A lysine on a loop stands out in this site on a bacterial lipoyl-binding domain-containing protein, with nonpolar residues beside it and glutamates farther along.

Target: MFVDVTVPQFAEGATRIKLNRWLCAVGDQVAEAQEIAEATTDKIAVSIEAPAAGRLAEILIEPGEAVSVGQAIGRIETT

Starting minibinder, 85 residues: SNEEEEIEALIEESKRLSTGLFRDIQFLKRAGEDDLQKEAQGYMNELVKGAEKIDEGYDEMLKLVDSLKKKLAELDKIVEEIKAR

Modelled complex:
């Protein structure tokens, strides 16, 4: 079973968001709410948390790439 | 320059604040602390809005400087004509 890691709506009307980095790698076990990636704008940074415990199975977006709120950036394999 | 260093430091502090604020927002949401979560979200919204106002101000100043360069060139031409009288 897979769960998407998505870019959160950290503020109203957030735009020009980039994926800054991944804090873990494909194959890593992650806990629910563990910080696993970072998104930034020019002046704002937020950590993206794992939506569920499991293994980071896929990275869909590489560091430096533009992203939008709600966009899937990776997948966690639960169970 | 000192101003450039101060601006870079402010941006770094903004990123530290937004990271901490959003971490707290997400925790408060999970904890069911709705009033505190909304308060923290308000602070996050203020920070993001402030950051966007800085960008807008910079863009407006760039446009103003471009416009005034043209006007000064026109004025300087008139001044030279007056000097030649």
């Amino acid at each position: 079973m897979f769960v998407d890691v998505t870019v959160p709506q950290f503020a109203e009307g957030a735009t020009r968001i980039k994926l800054n980095r991944w804090l873990c790698a494909v194959g890593d076990q992650v806990a629910e709410a563990q910080e696993i990636a970072e998104a930034t704008t020019d002046k704002i940074a937020v950590s993206i948390e794992a939506p569920a415990a499991g293994r980071l199975a896929e990275i869909l977006i590489e560091p430096g790439e533009a992203v939008s709120v709600g966009q899937a950036i990776g997948r966690i394999e639960t169970t | 320059s000192n101003e450039e260093e101060e601006i870079e430091a402010l941006i770094e502090e903004s990123k530290r604040l937004s990271t901490g604020l959003f971490r707290d927002i997400q925790f408060l949401k999970r904890a069911g602390e709705d009033d505190l979560q909304k308060e923290a979200q308000g602070y996050m919204n203020e920070l993001v809005k402030g950051a966007e106002k800085i960008d807008e101000g910079y863009d407006e100043m760039l446009k103003l400087v471009d416009s005034l360069k043209k006007k000064l060139a026109e004025l300087d031409k008139i001044v030279e004509e007056i000097k030649a009288r």

All structures and effects on binding here are computed best guesses, not measurements.

The binder meets the target with its first two helices. Each candidate mutates the incumbent, the best design so far. Target residues are marked as such, as in target K43, the loop lysine; all others are the binder's.

Problem: Is I11→E + A51→Y predicted to bind more strongly or more weakly than the starting design?

Solution: More weakly. I11 in helix 1 and A51 in helix 2 both rest against target K43, and A51 also meets target I44. The candidate cannot be placed reliably. Lost nonpolar contact or crowding by tyrosine could be responsible.

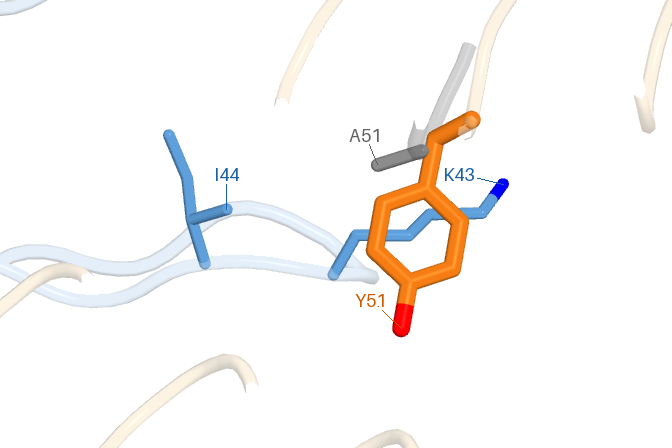
A51→Y beside target K43 and I44, with the old side chain gray, the new one orange and target residues blue. The close-ups each come from a single predicted structure, whose polar contacts are dashed; a bond that most other predictions lack is treated as absent in the text.

Problem: Does D35→E reduce the binder's predicted hold?

Solution: No, it is about the same. Neither acid makes lasting target contact from this helix 2 position, and the starting design stays.

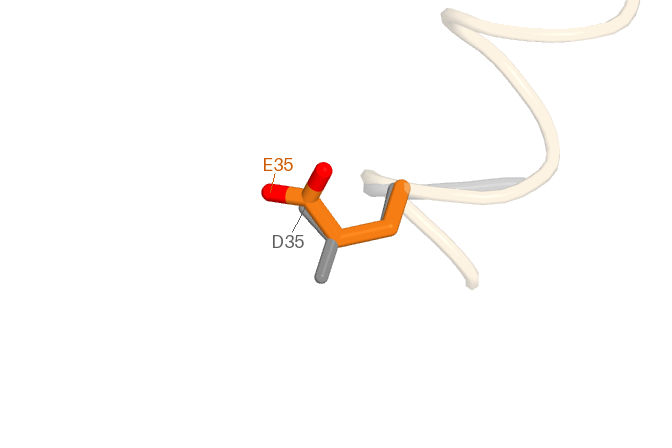
D35→E, with no target residue near enough to draw.

Problem: Is S18→W neutral for predicted binding?

Solution: No, it is very detrimental. S18 in helix 1 fits against target I44 and hydrogen-bonds to the backbone of target A45. Tryptophan leaves no dependable binding arrangement, probably because it is too large for so close an approach.

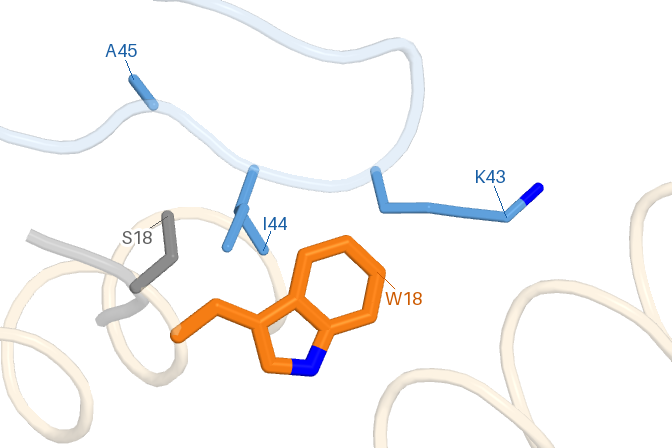
S18→W beside target K43, I44 and A45.

Problem: In what direction, if any, does F22→Y + E52→N move predicted binding?

Solution: Upward, making this the incumbent. Y22 in helix 1 keeps phenylalanine's contacts with the nonpolar patch of target P8, F10 and V46. In helix 2, E52 only grazes target G13, whereas N52 hydrogen-bonds to its backbone. N45 also gains contact with target E12, while M44 leaves target F10. This candidate alone cannot divide the credit.

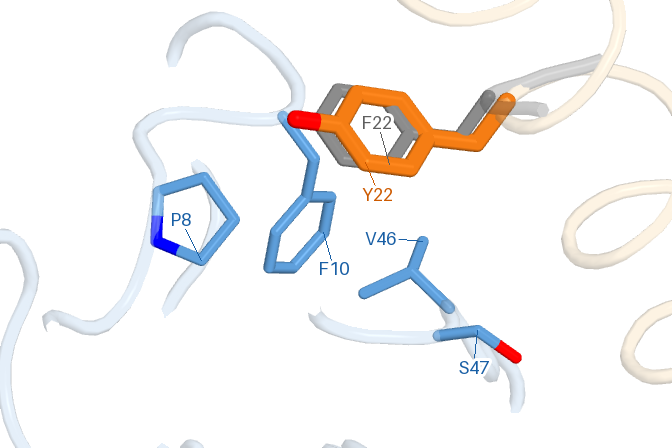
F22→Y beside target P8, F10, V46 and S47.

Problem: Is the I11→W candidate a weaker or stronger predicted partner?

Solution: Stronger, it appears, and W11 is carried forward. Both side chains lie against target K43, but the broad indole may cover more of the lysine's hydrocarbon stem. Nearby, K15 gains contact with target D42 and a backbone hydrogen bond to target K43.

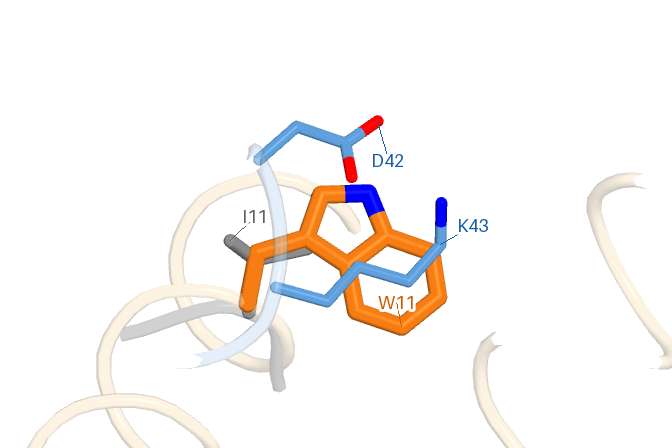
I11→W beside target D42 and K43.

Problem: Which better describes T19→I in the prediction: a stronger binder than the incumbent, or a weaker one?

Solution: A stronger binder, and the new incumbent. This helix 1 position keeps its backbone hydrogen bond with target A45, while nonpolar packing replaces threonine's side-chain bond there. A51 gains contact with target I44. D55 loses salt bridges to target R16 and K43 but escapes the like charge of target D42. Covering alanine's methyl group plausibly outweighs the lost polar contacts.

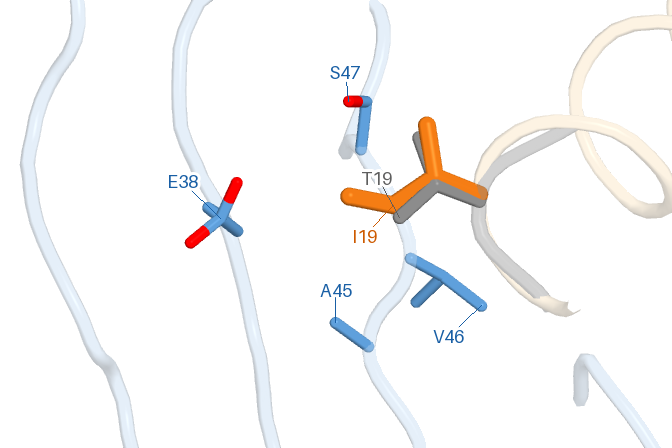
T19→I beside target E38, A45, V46 and S47.

Problem: Does W11→Y loosen the modelled hold?

Solution: No, it is essentially unaffected, so W11 stays. Tyrosine also lies against target K43, and D55 regains its charged neighbors. Either aromatic ring seems to serve.

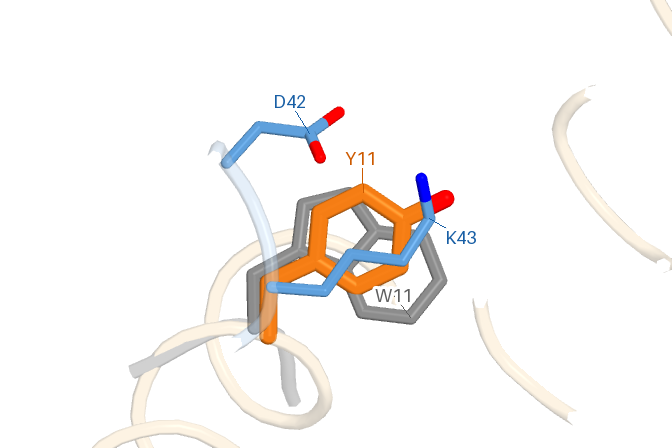
W11→Y beside target D42 and K43.

Problem: Is Y22→F neutral as far as computed binding goes?

Solution: No, it is detrimental. Both rings touch target P8, F10 and V46, so those contacts do not explain the hydroxyl's advantage. Elsewhere, salt bridges form and A51 loses target I44. Because N52 remains, this reversal shows that tyrosine contributes in its own right.

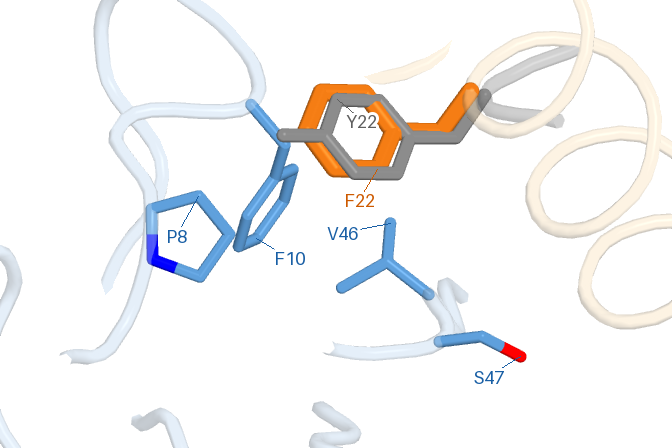
Y22→F beside target P8, F10, V46 and S47.

Problem: Which way, if any, does R23→Y shift expected binding?

Solution: Downward. R23 in helix 1 forms a salt bridge with target E35, whereas tyrosine merely brushes target E35 and E49. S18 and A51 also lose their packing against target I44. This acidic stretch probably prefers a positive partner.

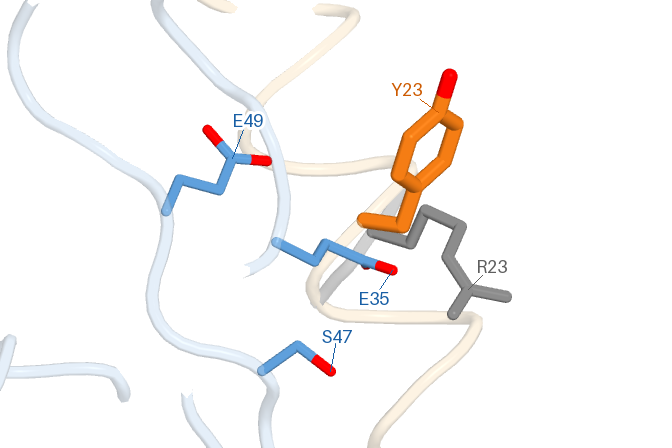
R23→Y beside target E35, S47 and E49.

Problem: Does Y22→N + R30→M make a weaker or stronger predicted partner?

Solution: Much weaker, it appears, with no trustworthy placement. Asparagine removes the ring from the nonpolar patch. R30 in helix 1 touches target A33 and pairs with target E49, a salt bridge methionine cannot form. Either loss could matter.

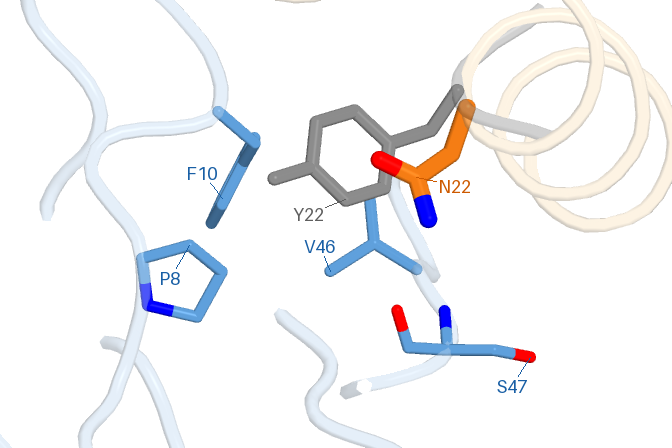
Y22→N, overlaid on the earlier design's pose, beside target P8, F10, V46 and S47.

Problem: Is S14→T modelled as a stronger binder than the incumbent, or a weaker one?

Solution: A stronger binder, so T14 is kept. S14 in helix 1 hydrogen-bonds to the backbone of target K43, while threonine only skims target K43 and I44. V48 also loses target A14. The contacts do not explain the gain.

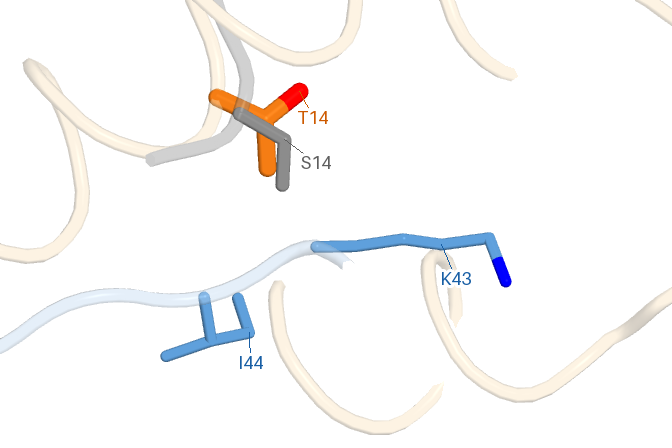
S14→T beside target K43 and I44.

Problem: Does S18→L reduce the expected hold on the target?

Solution: Yes, greatly, and no convincing complex emerges. Leucine cannot make serine's hydrogen bond to target A45 and, like tryptophan, probably lacks room beside target I44.

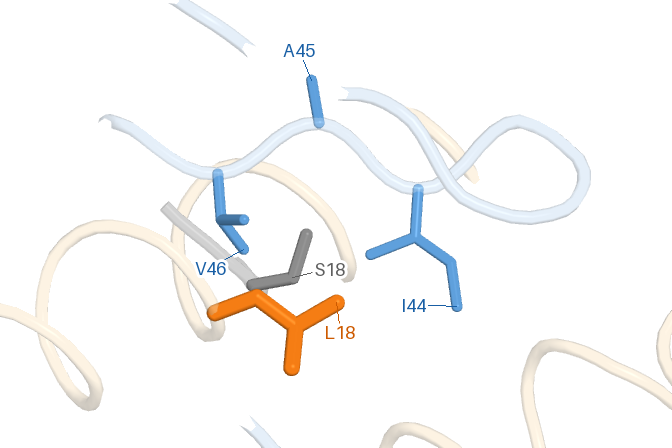
S18→L beside target I44, A45 and V46.

Problem: Is S67→V a neutral mutation for predicted binding?

Solution: Yes, roughly neutral, and the incumbent stands. Neither residue engages the target consistently from helix 3.

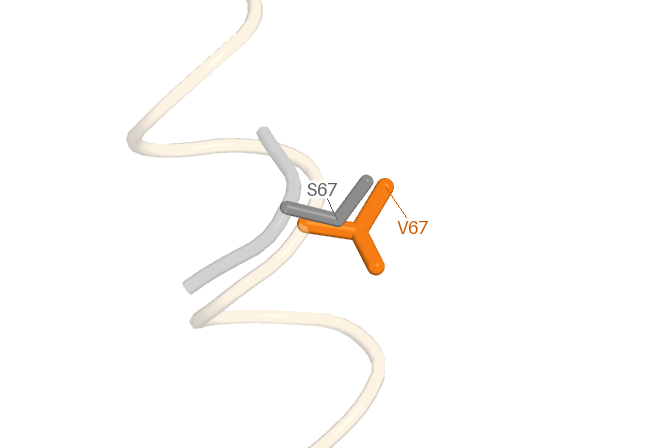
S67→V, with no target residue within drawing range.

Problem: In what direction, if any, does Y22→W move computed binding?

Solution: Sharply downward. Tryptophan retains target P8, F10 and V46 and even adds a hydrogen bond to the backbone of target S47. However, R30 loses target A33, A51 loses target I44, and D55 nears the like-charged target D42. The larger ring may unsettle the fit at both ends.

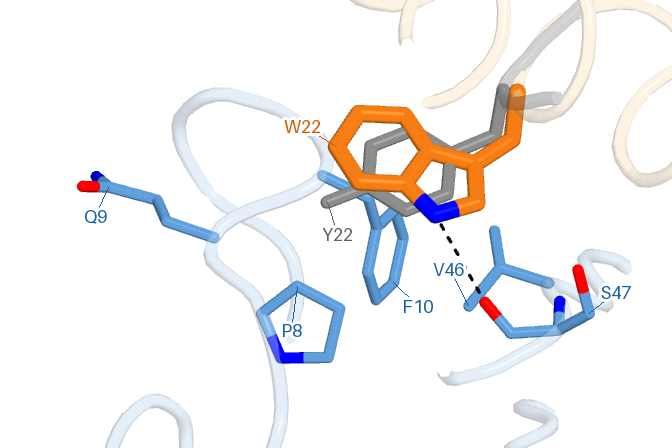
Y22→W beside target P8, Q9, F10, V46 and S47.

Problem: Is R30→Y + A51→Q expected to give a weaker or stronger partner?

Solution: Far weaker, it appears, and its position on the target is uncertain. Tyrosine cannot replace the salt bridge to target E49, and glutamine may crowd target K43 and I44 where alanine fits. Neither mutation is tested alone.

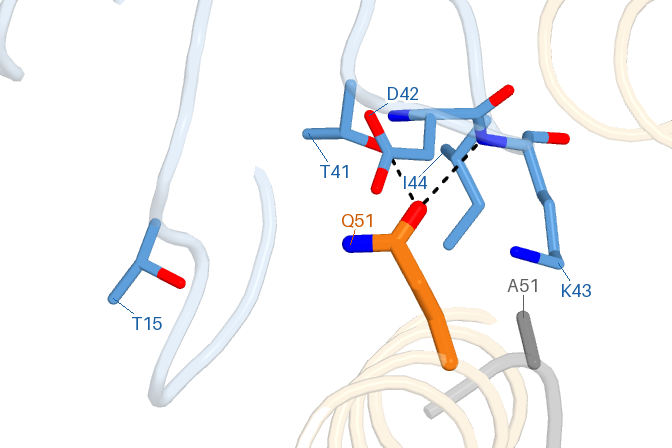
A51→Q beside target T15, T41, D42, K43 and I44.

Problem: Which describes I19→V better: stronger or weaker predicted binding?

Solution: Neither; it is about equivalent, and I19 stays. Valine preserves both the backbone hydrogen bond and the packing with target A45, so isoleucine's extra carbon seems dispensable.

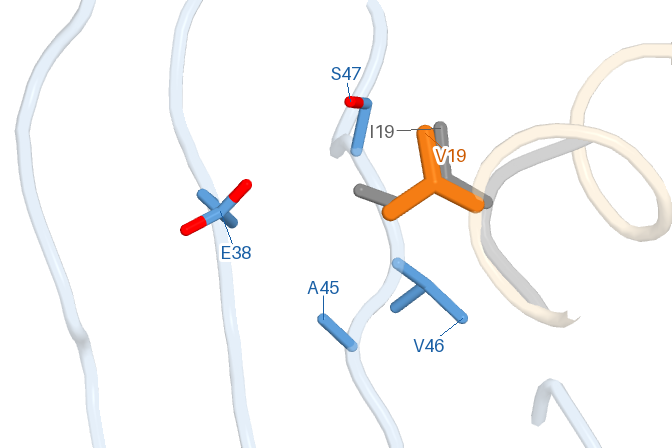
I19→V beside target E38, A45, V46 and S47.

Problem: Does I19→T weaken the computed hold?

Solution: Yes, by a large margin. A side-chain hydrogen bond again replaces packing on target A45, and D55 returns to target D42 and K43. Threonine is shaped much like valine, so its polarity is the likely drawback.

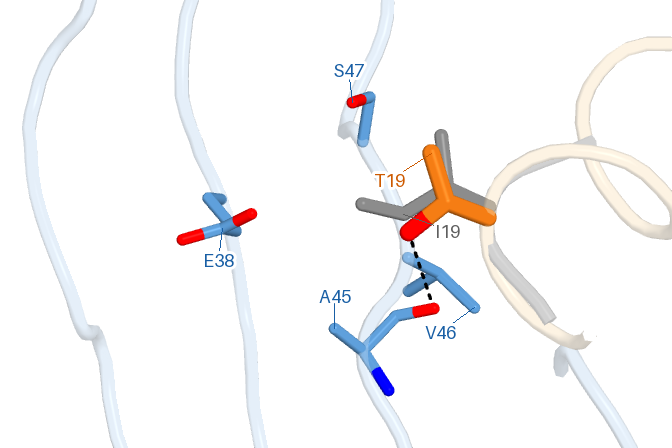
I19→T beside target E38, A45, V46 and S47.

Problem: Is I19→D neutral for modelled binding?

Solution: No, it is highly detrimental. Aspartate keeps the backbone bond to target A45 and adds hydrogen bonds to target S47, but gives up the packing and brings negative charge near target E35. These costs apparently exceed the value of the new bonds.

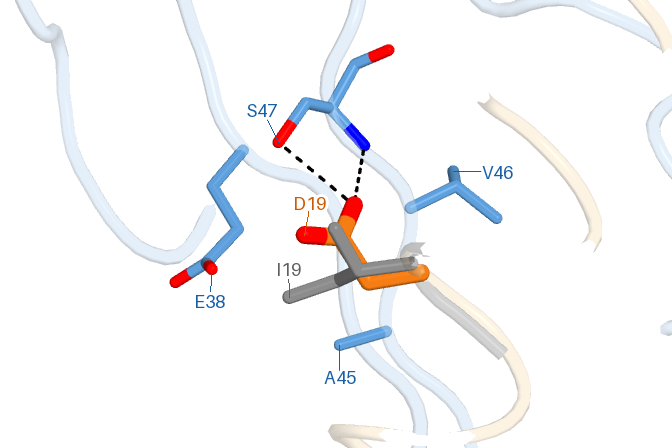
I19→D beside target E38, A45, V46 and S47.

Problem: Which way, if any, does W11→I + K63→A move predicted binding?

Solution: Steeply downward. Isoleucine still touches target K43, while position 63 in helix 3 has no lasting target contact before or after. Losing the ring is the likelier cause, given the earlier gain from I11→W alone, though K63→A may contribute.

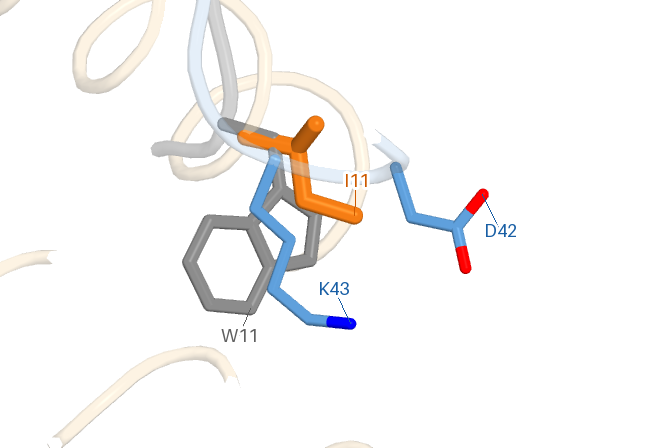
W11→I beside target D42 and K43.

The best design carries I11→W + S14→T + T19→I + F22→Y + E52→N. It is predicted to bind far better than the start, with moderate confidence in the modelled interface.

Final sequence: SNEEEEIEALWEETKRLSIGLYRDIQFLKRAGEDDLQKEAQGYMNELVKGANKIDEGYDEMLKLVDSLKKKLAELDKIVEEIKAR

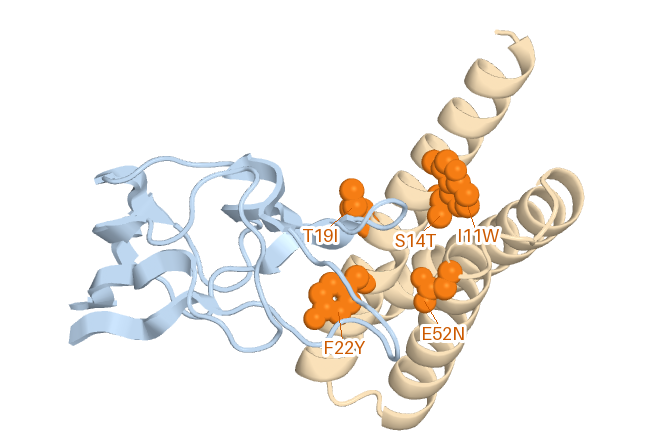
The final complex, with the target pale blue, the binder pale orange and side chains that differ from the start as orange spheres.

The predictions favor an interface carried by helix 1: tryptophan or tyrosine at 11 against target K43, isoleucine or valine at 19 over target A45, and tyrosine at 22 on target P8, F10 and V46. They also favor a small serine at 18, arginine at 23 opposite target E35 and, for unclear reasons, threonine at 14. Support for R30 near target E49, compact A51 beside the lysine loop and N52 at target G13 comes only from paired mutations.

They disfavor bulk at 18, polar or acidic residues at 19, phenylalanine or tryptophan at 22, and loss of the salt bridge at 23. On this target, an extra hydrogen bond is a poor predicted trade for well-fitted nonpolar contact.